The starting design is a 64-residue minibinder that lays two helices against its target, a DUF4252 domain-containing protein from Bacteroidales incertae sedis. All structures and binding effects described here are computed, and none comes from a measurement.

Target sequence: MKRIVAIAALLMMALSAYAQSGKEIYNRYSGKKGVSSVYISPTMFGLMKELPDIHIESGDVNFGPIIKTFDGMYILSVEDSAIAADLEKEIGDMVSQGRFELLMEAVEESEKMRIYIVSKGDTVTDFLMLAHEPESASVISISGNMPMAELQKILSEAAE

Starting design: DEEKEEIQEKIEKTTKRFKRFAERMEKKAKKDDDDDDDDEKARIVKILVIVVRAIGKQVVPILS

Folding the sequences together gives this model.
């Protein structure tokens, strides 16, 4: 009985953490002075899927199909050193608490860039791009149901 | 409208930072012995920049 209650409590805490979205970080920062923000909602992505395809090419690659797998995006750009440090730490905490995997990291003097993903099987559900230096930070977050094979195809074809 | 221009400007400004990162990585790849890894990283970032900017362009017709 006590073990079942403990397991149930762990599951409820895990479900609560899983239910939290990256949008909570966006909401926390989007109203702050020195922060530039863009939010594109699931409703907006739904409306975009109903429009005639816009032909967006790089070489012979049409990005319309991959974009139709997205269901949310936000951007935060911070030009204040204290807020930038806070944002970088909060992203780091979210990443370490979630199922984020570091896809790539690049370091150039005092500036760092990291890209994270969340996968469920062969599907990518989140992209998170972070670039930061001591006095500024930029975040781009995309969510959706992006087939890994589709992403790999885009990467190989756009290389032309 | 001001909202449409503001969104595109913000997306362009933010993605430009990531694009500059990719360009520096690409230049480093041409000079260093580890050029394959840095070149692949640069390509991935450039594609992501294109995708993010394409989303911005798609939003404008909806707001019109």

The binder's first helix crosses the target's strands, with binder Phe18 on target Met113, Met129 and Ile140, and binder Arg17 forming salt bridges to target Glu111 and Glu133. The second helix presents a long nonpolar face, from binder Ile44 to Ile62, to the target's strands and flanking helices. This design is the initial running best.

In a word, the prediction for the first candidate, K10N, V45A, A54V and I55M, is worse, and by a wide margin. No reliable pose emerges. In the starting design, binder Val45 rests on target Met104 and Met113, and binder Ile55 sits among target Phe45, Ile67, Phe70 and Met73. Disturbing both patches may be costly, but the individual effects cannot be separated.

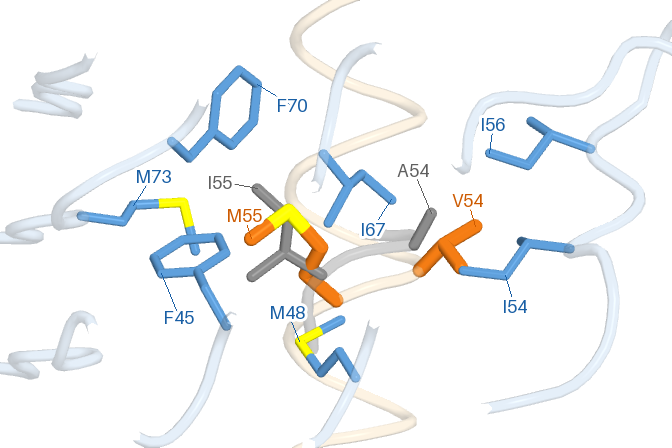
I55M and A54V are shown near target Phe45, Ile56, Ile67 and Met73, with old side chains gray, new ones orange and target residues blue. These views use one predicted model apiece and draw its polar contacts as dashes; the text follows the consensus of the predictions, so the two can differ.

Introducing F21K, A54Q, I55D and L63M sharply decreases predicted affinity, again leaving the pose uncertain. Binder Phe21 had spread across target Ala106, Glu108, Glu111, Lys112 and Met113. Lysine lacks its flat ring, and aspartate at binder position 55 would bring a charge into nonpolar surroundings. Either could contribute.

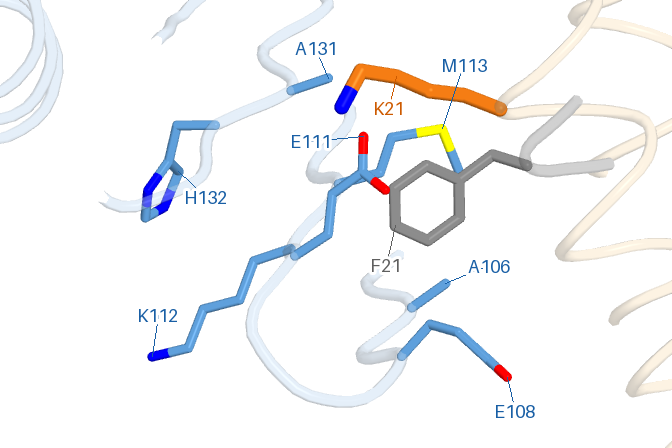
F21K is shown near target Ala106, Glu108, Glu111 and Met113, with the variant laid onto the earlier pose.

Against the target, the candidate with I44V, A54E, I55F and I62V is predicted to perform far worse than the running best. Binder Val44 and Glu54 keep their predecessors' partners. Binder Phe55 reaches target Ile40 and Met48 but loses Phe70, and binder Val62 keeps Met44 while losing Leu47, Met48 and Leu51. The larger ring may disturb the packing around it.

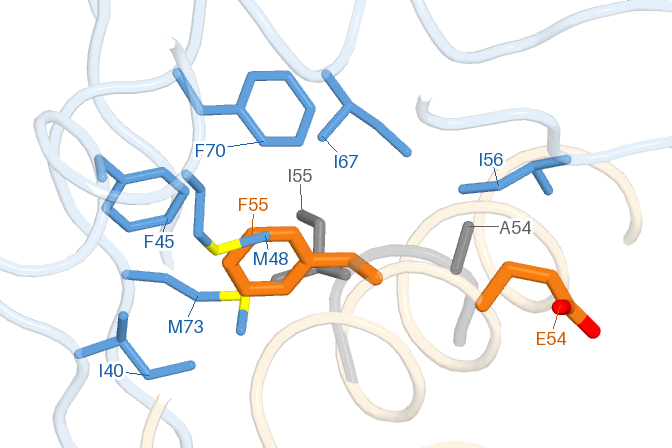
I55F and A54E are shown near target Phe45, Met48, Ile56 and Phe70.

Modelled binding under K13M, Q58L and I62A is severely impaired, and the pose shifts. Binder Leu58 meets target Ile67 and Met73, whereas glutamine lay on Met48 and Ile54. Binder Ala62 leaves the patch around target Met44 for Ile40, and binder Met13 finds no lasting partner. The helix end seems to have lost its original seat.

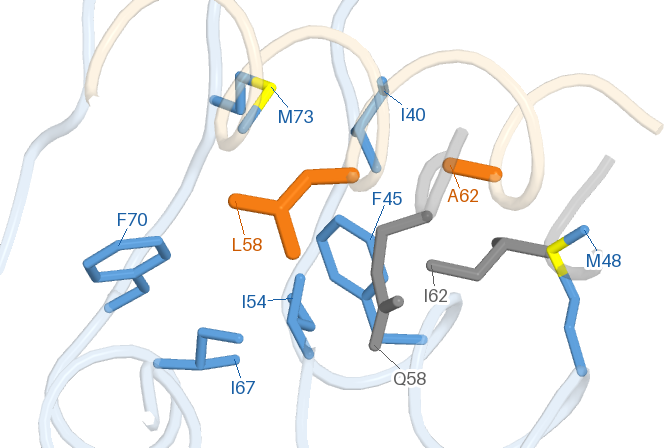
Q58L and I62A are shown near target Ile40, Met48, Ile67 and Met73, with the old binder laid onto the new pose.

With F21E, M25H, L48W and I62E, predicted binding weakens. Binder His25 and Trp48 broaden their contacts, the tryptophan adding target Phe70, Ile142, Leu151 and Ile154. However, binder Glu21 lies near the like charge of target Glu133, binder Glu62 only grazes target Leu51, and binder Arg17 trades its salt bridges for one to target Glu79. The acidic side chains plausibly outweigh the added packing.

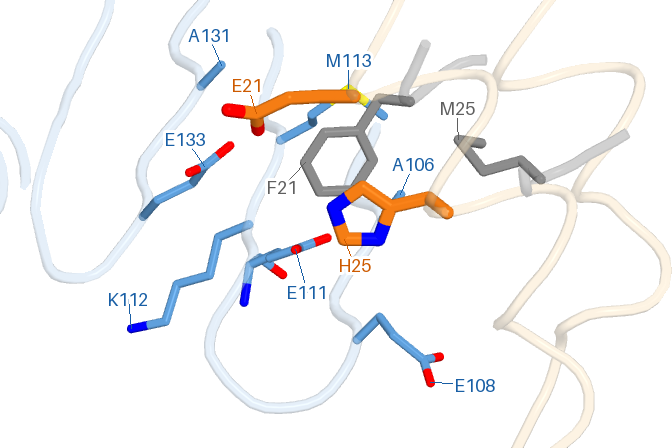
F21E and M25H are shown near target Ala106, Glu108, Met113 and Glu133.

The computed reading of T14V, F21L and V52K is a large loss in affinity, with no dependable pose. Valine cannot reproduce binder Thr14's hydrogen bond to target Ser77, and leucine offers less surface than phenylalanine. Binder Val52 had faced target Met73 and Ile140, where a lysine charge is probably hard to accommodate.

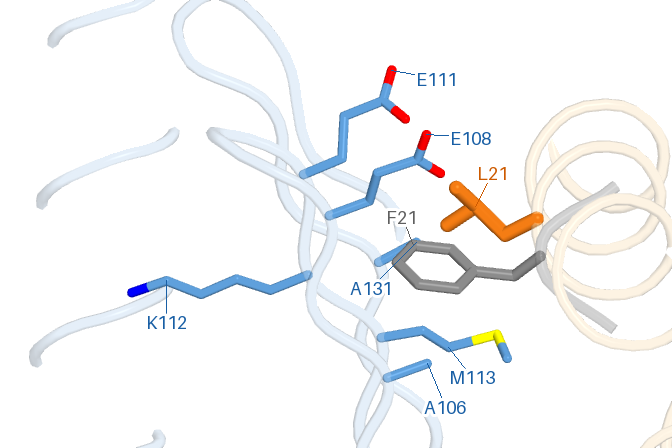
F21L is shown near target Ala106, Glu108, Glu111 and Met113.

One word sums up the prediction for T14A, V51I and V52T: neutral. Binder Ala14 retains target Ile140 but gives up Ile75 and the bond to Ser77, suggesting that this bond is dispensable. Binder Ile51 keeps target Phe63 and Phe70 while losing Ile67. Binder Thr52, shaped much like valine, still meets target Met73 and Ile140. The starting design remains the running best.

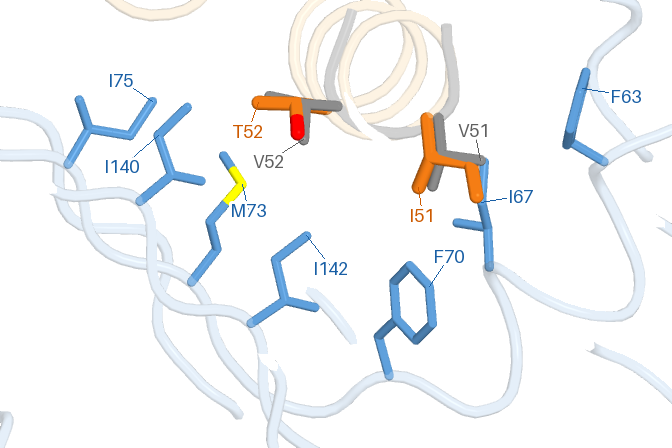
V51I and V52T are shown near target Phe63, Phe70, Met73 and Ile140.

Introducing R17Y, I44Y, I55M and I62Y greatly lowers expected affinity. Binder Tyr17 hydrogen-bonds to target Glu79, but arginine's salt bridges and its bonds to target Ser136 and Ser138 disappear. Binder Tyr44 and Met55 keep the old partners, while binder Tyr62 loses target Leu47 and Met48. Removing a positive charge from an acidic patch is a likely contributor.

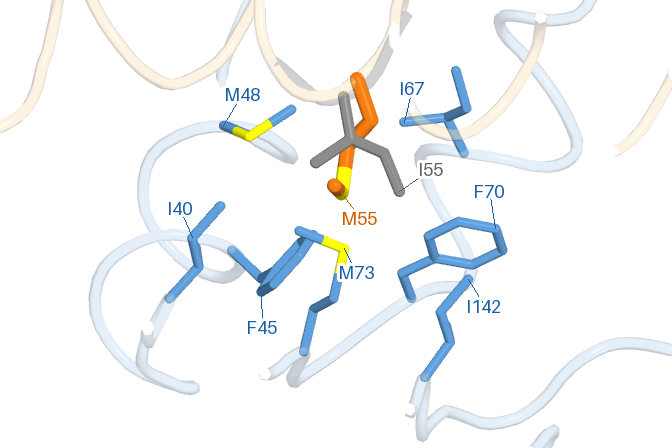
I55M is shown near target Phe45, Ile67, Phe70 and Met73.

The candidate carrying K10L, K13R, T14E and V45S falls far short of the running best in predicted binding. Binder Leu10 packs along target Ser36 to Val38 without lysine's hydrogen bond to the Ser37 backbone, and binder Arg13 makes little contact. Binder Glu14 bonds to target Ser77 and Ser138, but brings a charge beside Ile75. Binder Ser45 loses target Met113, perhaps because it is too small.

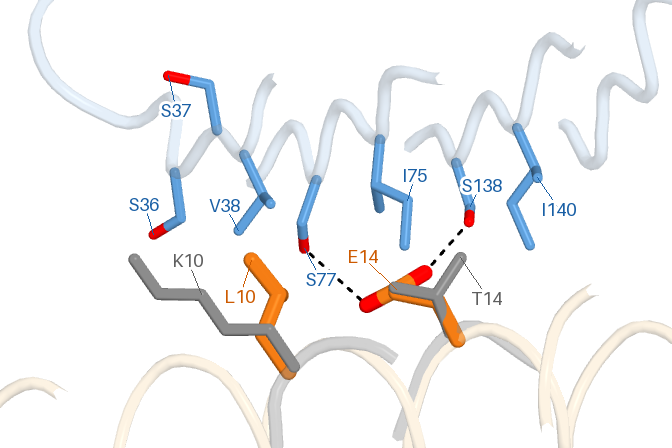
T14E and K10L are shown near target Ser37, Val38, Ile75, Ser77 and Ser138.

Binding under K10H, I50S, V51L and I55E is predicted to be impaired. Binder His10 bonds to the backbone of target Ser36 instead of Ser37, binder Ser50 bonds to target Ser58, and binder Leu51 adds target Ile66. Binder Glu55, however, sits among target Phe45, Met48, Ile67 and Met73, where stripping water from a carboxylate could cost more than those contacts return.

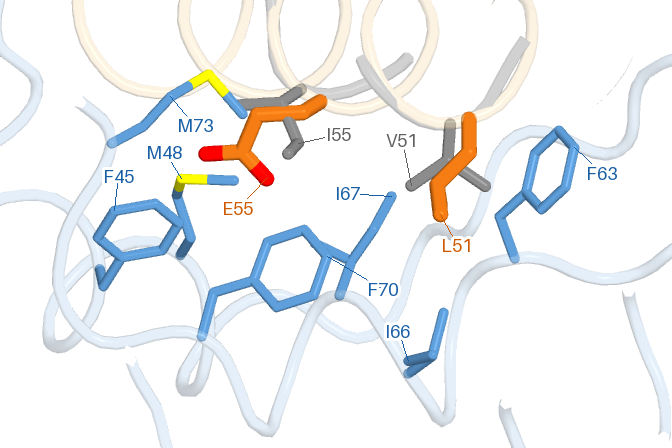
I55E and V51L are shown near target Phe45, Phe63, Ile66, Ile67 and Met73.

With I44Q, I47Y and V52S, modelled binding weakens greatly, and the binder cannot be placed with confidence. Binder Ile44 and Ile47 had both rested on target Leu155, and binder Val52 on target Met73 and Ile140. Each substitution adds a polar group, which may erode the helix's nonpolar face.

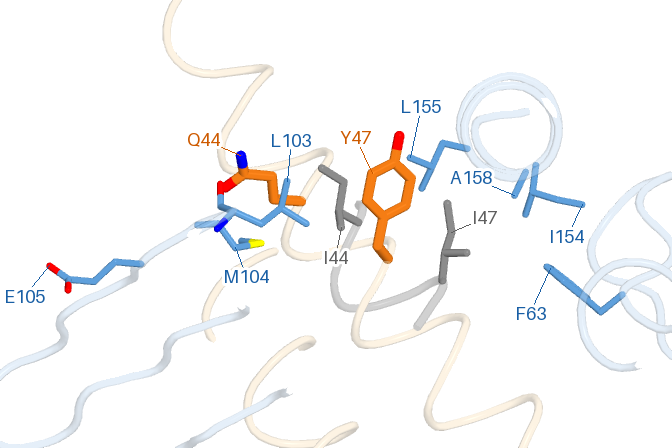
I47Y and I44Q are shown near target Phe63, Met104, Leu155 and Ala158, with the variant laid onto the earlier pose.

The computed verdict on K10Y, V45A, V52F and Q58N is a steep loss in affinity, without a trustworthy pose. Alanine shortens the binder's reach toward target Met104 and Met113, while phenylalanine may crowd target Met73 and Ile140. Alongside the lysine, serine and threonine variants, this suggests that binder position 52 prefers something shaped like valine.

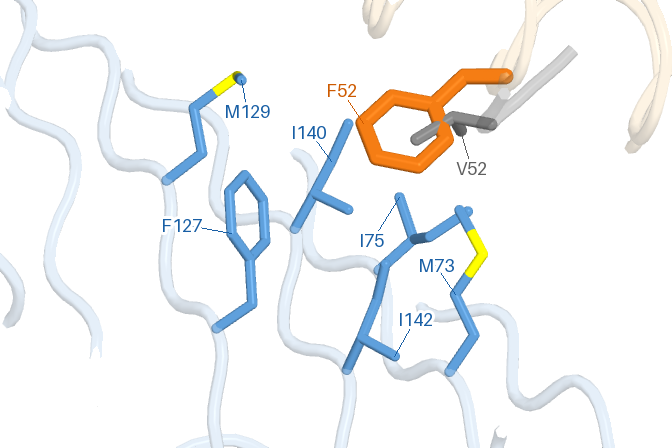
V52F is shown near target Met73, Phe127, Met129 and Ile140.

For I44W, A54E and I55L, the prediction in a word is worse. Binder Trp44 keeps target Leu155 but loses Met104. Binder Glu54 still touches target Ile56, now setting a charge against it, and binder Leu55 retains isoleucine's partners. These modest contact changes do not fully explain the decline.

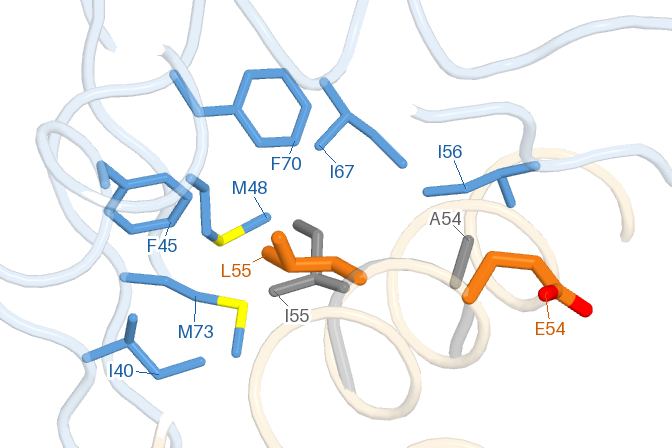
I55L and A54E are shown near target Phe45, Ile56, Ile67 and Phe70.

Introducing K10R, F21W, I50T and V51I increases predicted affinity. Binder Arg10 preserves the bond to the target Ser37 backbone and adds Ser36. Binder Trp21 covers phenylalanine's footprint and extends to target Val107, while binder Thr50 and Ile51 stay on target Phe63. Binder Arg17 switches to target Glu79, and binder Arg24 gains a salt bridge to target Glu108. The broader ring is an attractive explanation, though it is never tested alone. All four substitutions enter the new running best.

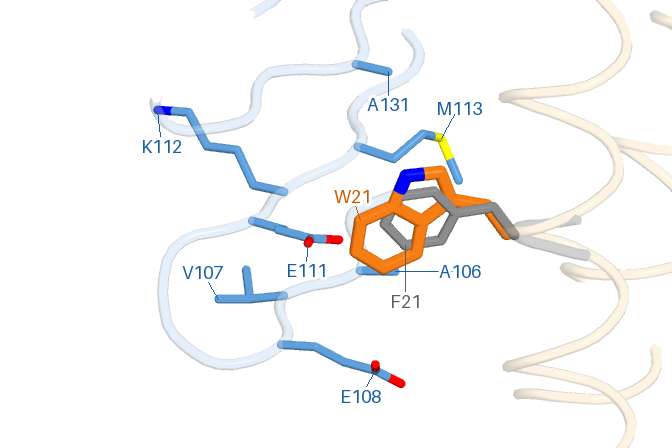
F21W is shown near target Ala106, Val107, Glu108 and Met113.

Against the target, the candidate adding T14A, A54I, P61E and I62V is predicted to outperform the running best. Binder Ile54 packs against target Ile56, Phe63 and Ile67, where alanine made only glancing contact. Binder Glu61 reaches target Leu51, and removing proline may also steady the helix. Binder Ala14 keeps target Ile140 but loses Ile75. Binder Val62 retains isoleucine's partners this time, so its earlier losses seem to depend on context. These substitutions are all carried forward.

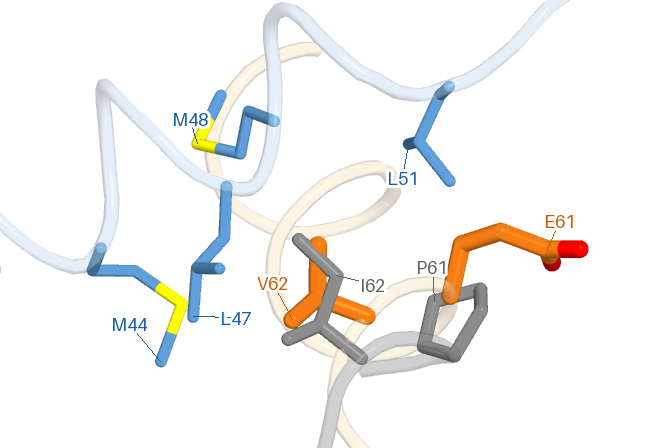
I62V and P61E are shown near target Met44, Leu47, Met48 and Leu51.

Expected binding under T15A, M25L and V45T is improved. Binder Thr45 settles on target Met113, which valine only brushed in the running best; unlike alanine or serine, it preserves valine's branched shape. Binder Leu25 keeps target Ala106 but loses Met113, and binder Ala15 has no stable contact. Binder Glu40 and Arg43 gain contacts at target Ala159 and Ala158, while other packing is lost, so the source of the gain is unclear. This candidate becomes the running best.

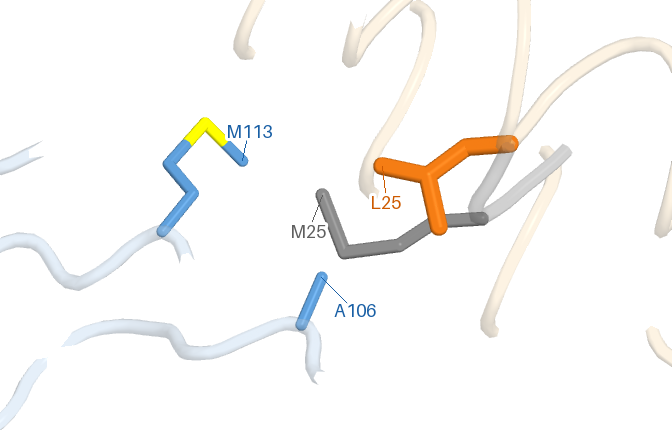
M25L is shown near target Ala106 and Met113.

With A14M, I47R, I54F and V59I, computed binding weakens and the pose moves. Binder Met14 leaves target Ile140 for the region around Val38 and Ile75, while binder Arg10 loses its hold on target Ser36 to Val38. Binder Arg47 turns toward target Met104 and Leu155, binder Phe54 reaches target Ile67 and Phe70, and binder Ile59 trades target Ile40 and Met44 for Ile75. The added bulk may displace the helices, and none of these substitutions is kept.

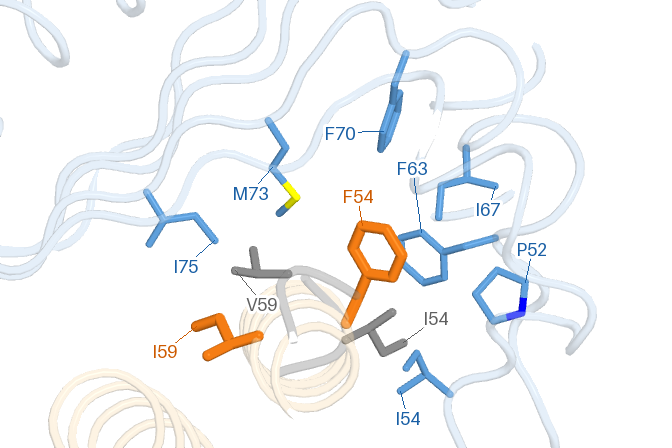
I54F and V59I are shown near target Phe63, Ile67, Phe70 and Ile75, with the old binder laid onto the new pose.

The best design overall therefore carries K10R, T14A, T15A, F21W, M25L, V45T, I50T, V51I, A54I, P61E and I62V. It is predicted to bind far better than the starting design, with a confidently modelled interface.

Final design: DEEKEEIQERIEKAAKRFKRWAERLEKKAKKDDDDDDDDEKARITKILVTIVRIIGKQVVEVLS

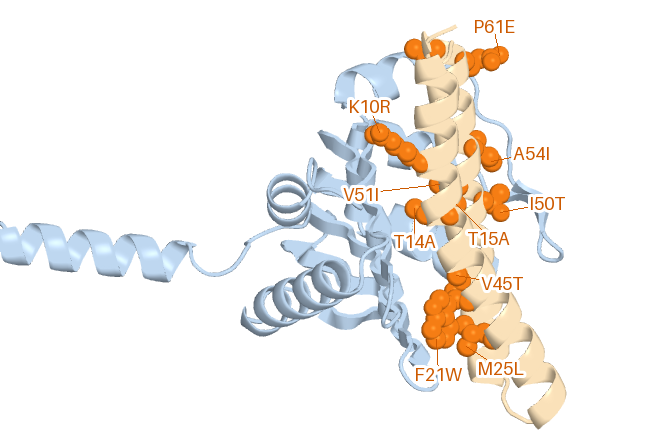
The whole final complex is shown with the target pale blue, the binder pale orange and the side chains that differ from the start as orange spheres.

Because the substitutions come in groups, the preferences of single positions are inferences. On the binder's first helix, the predictions favor aromatic rings at 18 and 21 over the strands around target Met113, arginine at 17 beside target Glu79 and Glu133, a basic residue at 10 reaching the target Ser37 backbone, and a small residue at 14.

On the second helix, they favor a closely fitted, mostly aliphatic face: isoleucine at binder positions 44, 47, 51, 54 and 55, leucine at 48, valine or threonine at 45 and 52, and valine or isoleucine at 62. Ile55 of the binder, against target Phe45 and Met73, is replaced only in candidates that fare worse. The predictions disfavor charges along this face, aromatic bulk at binder positions 44, 52 and 55, shrinking 45 or 52 below the size of valine, and removing the ring at 21.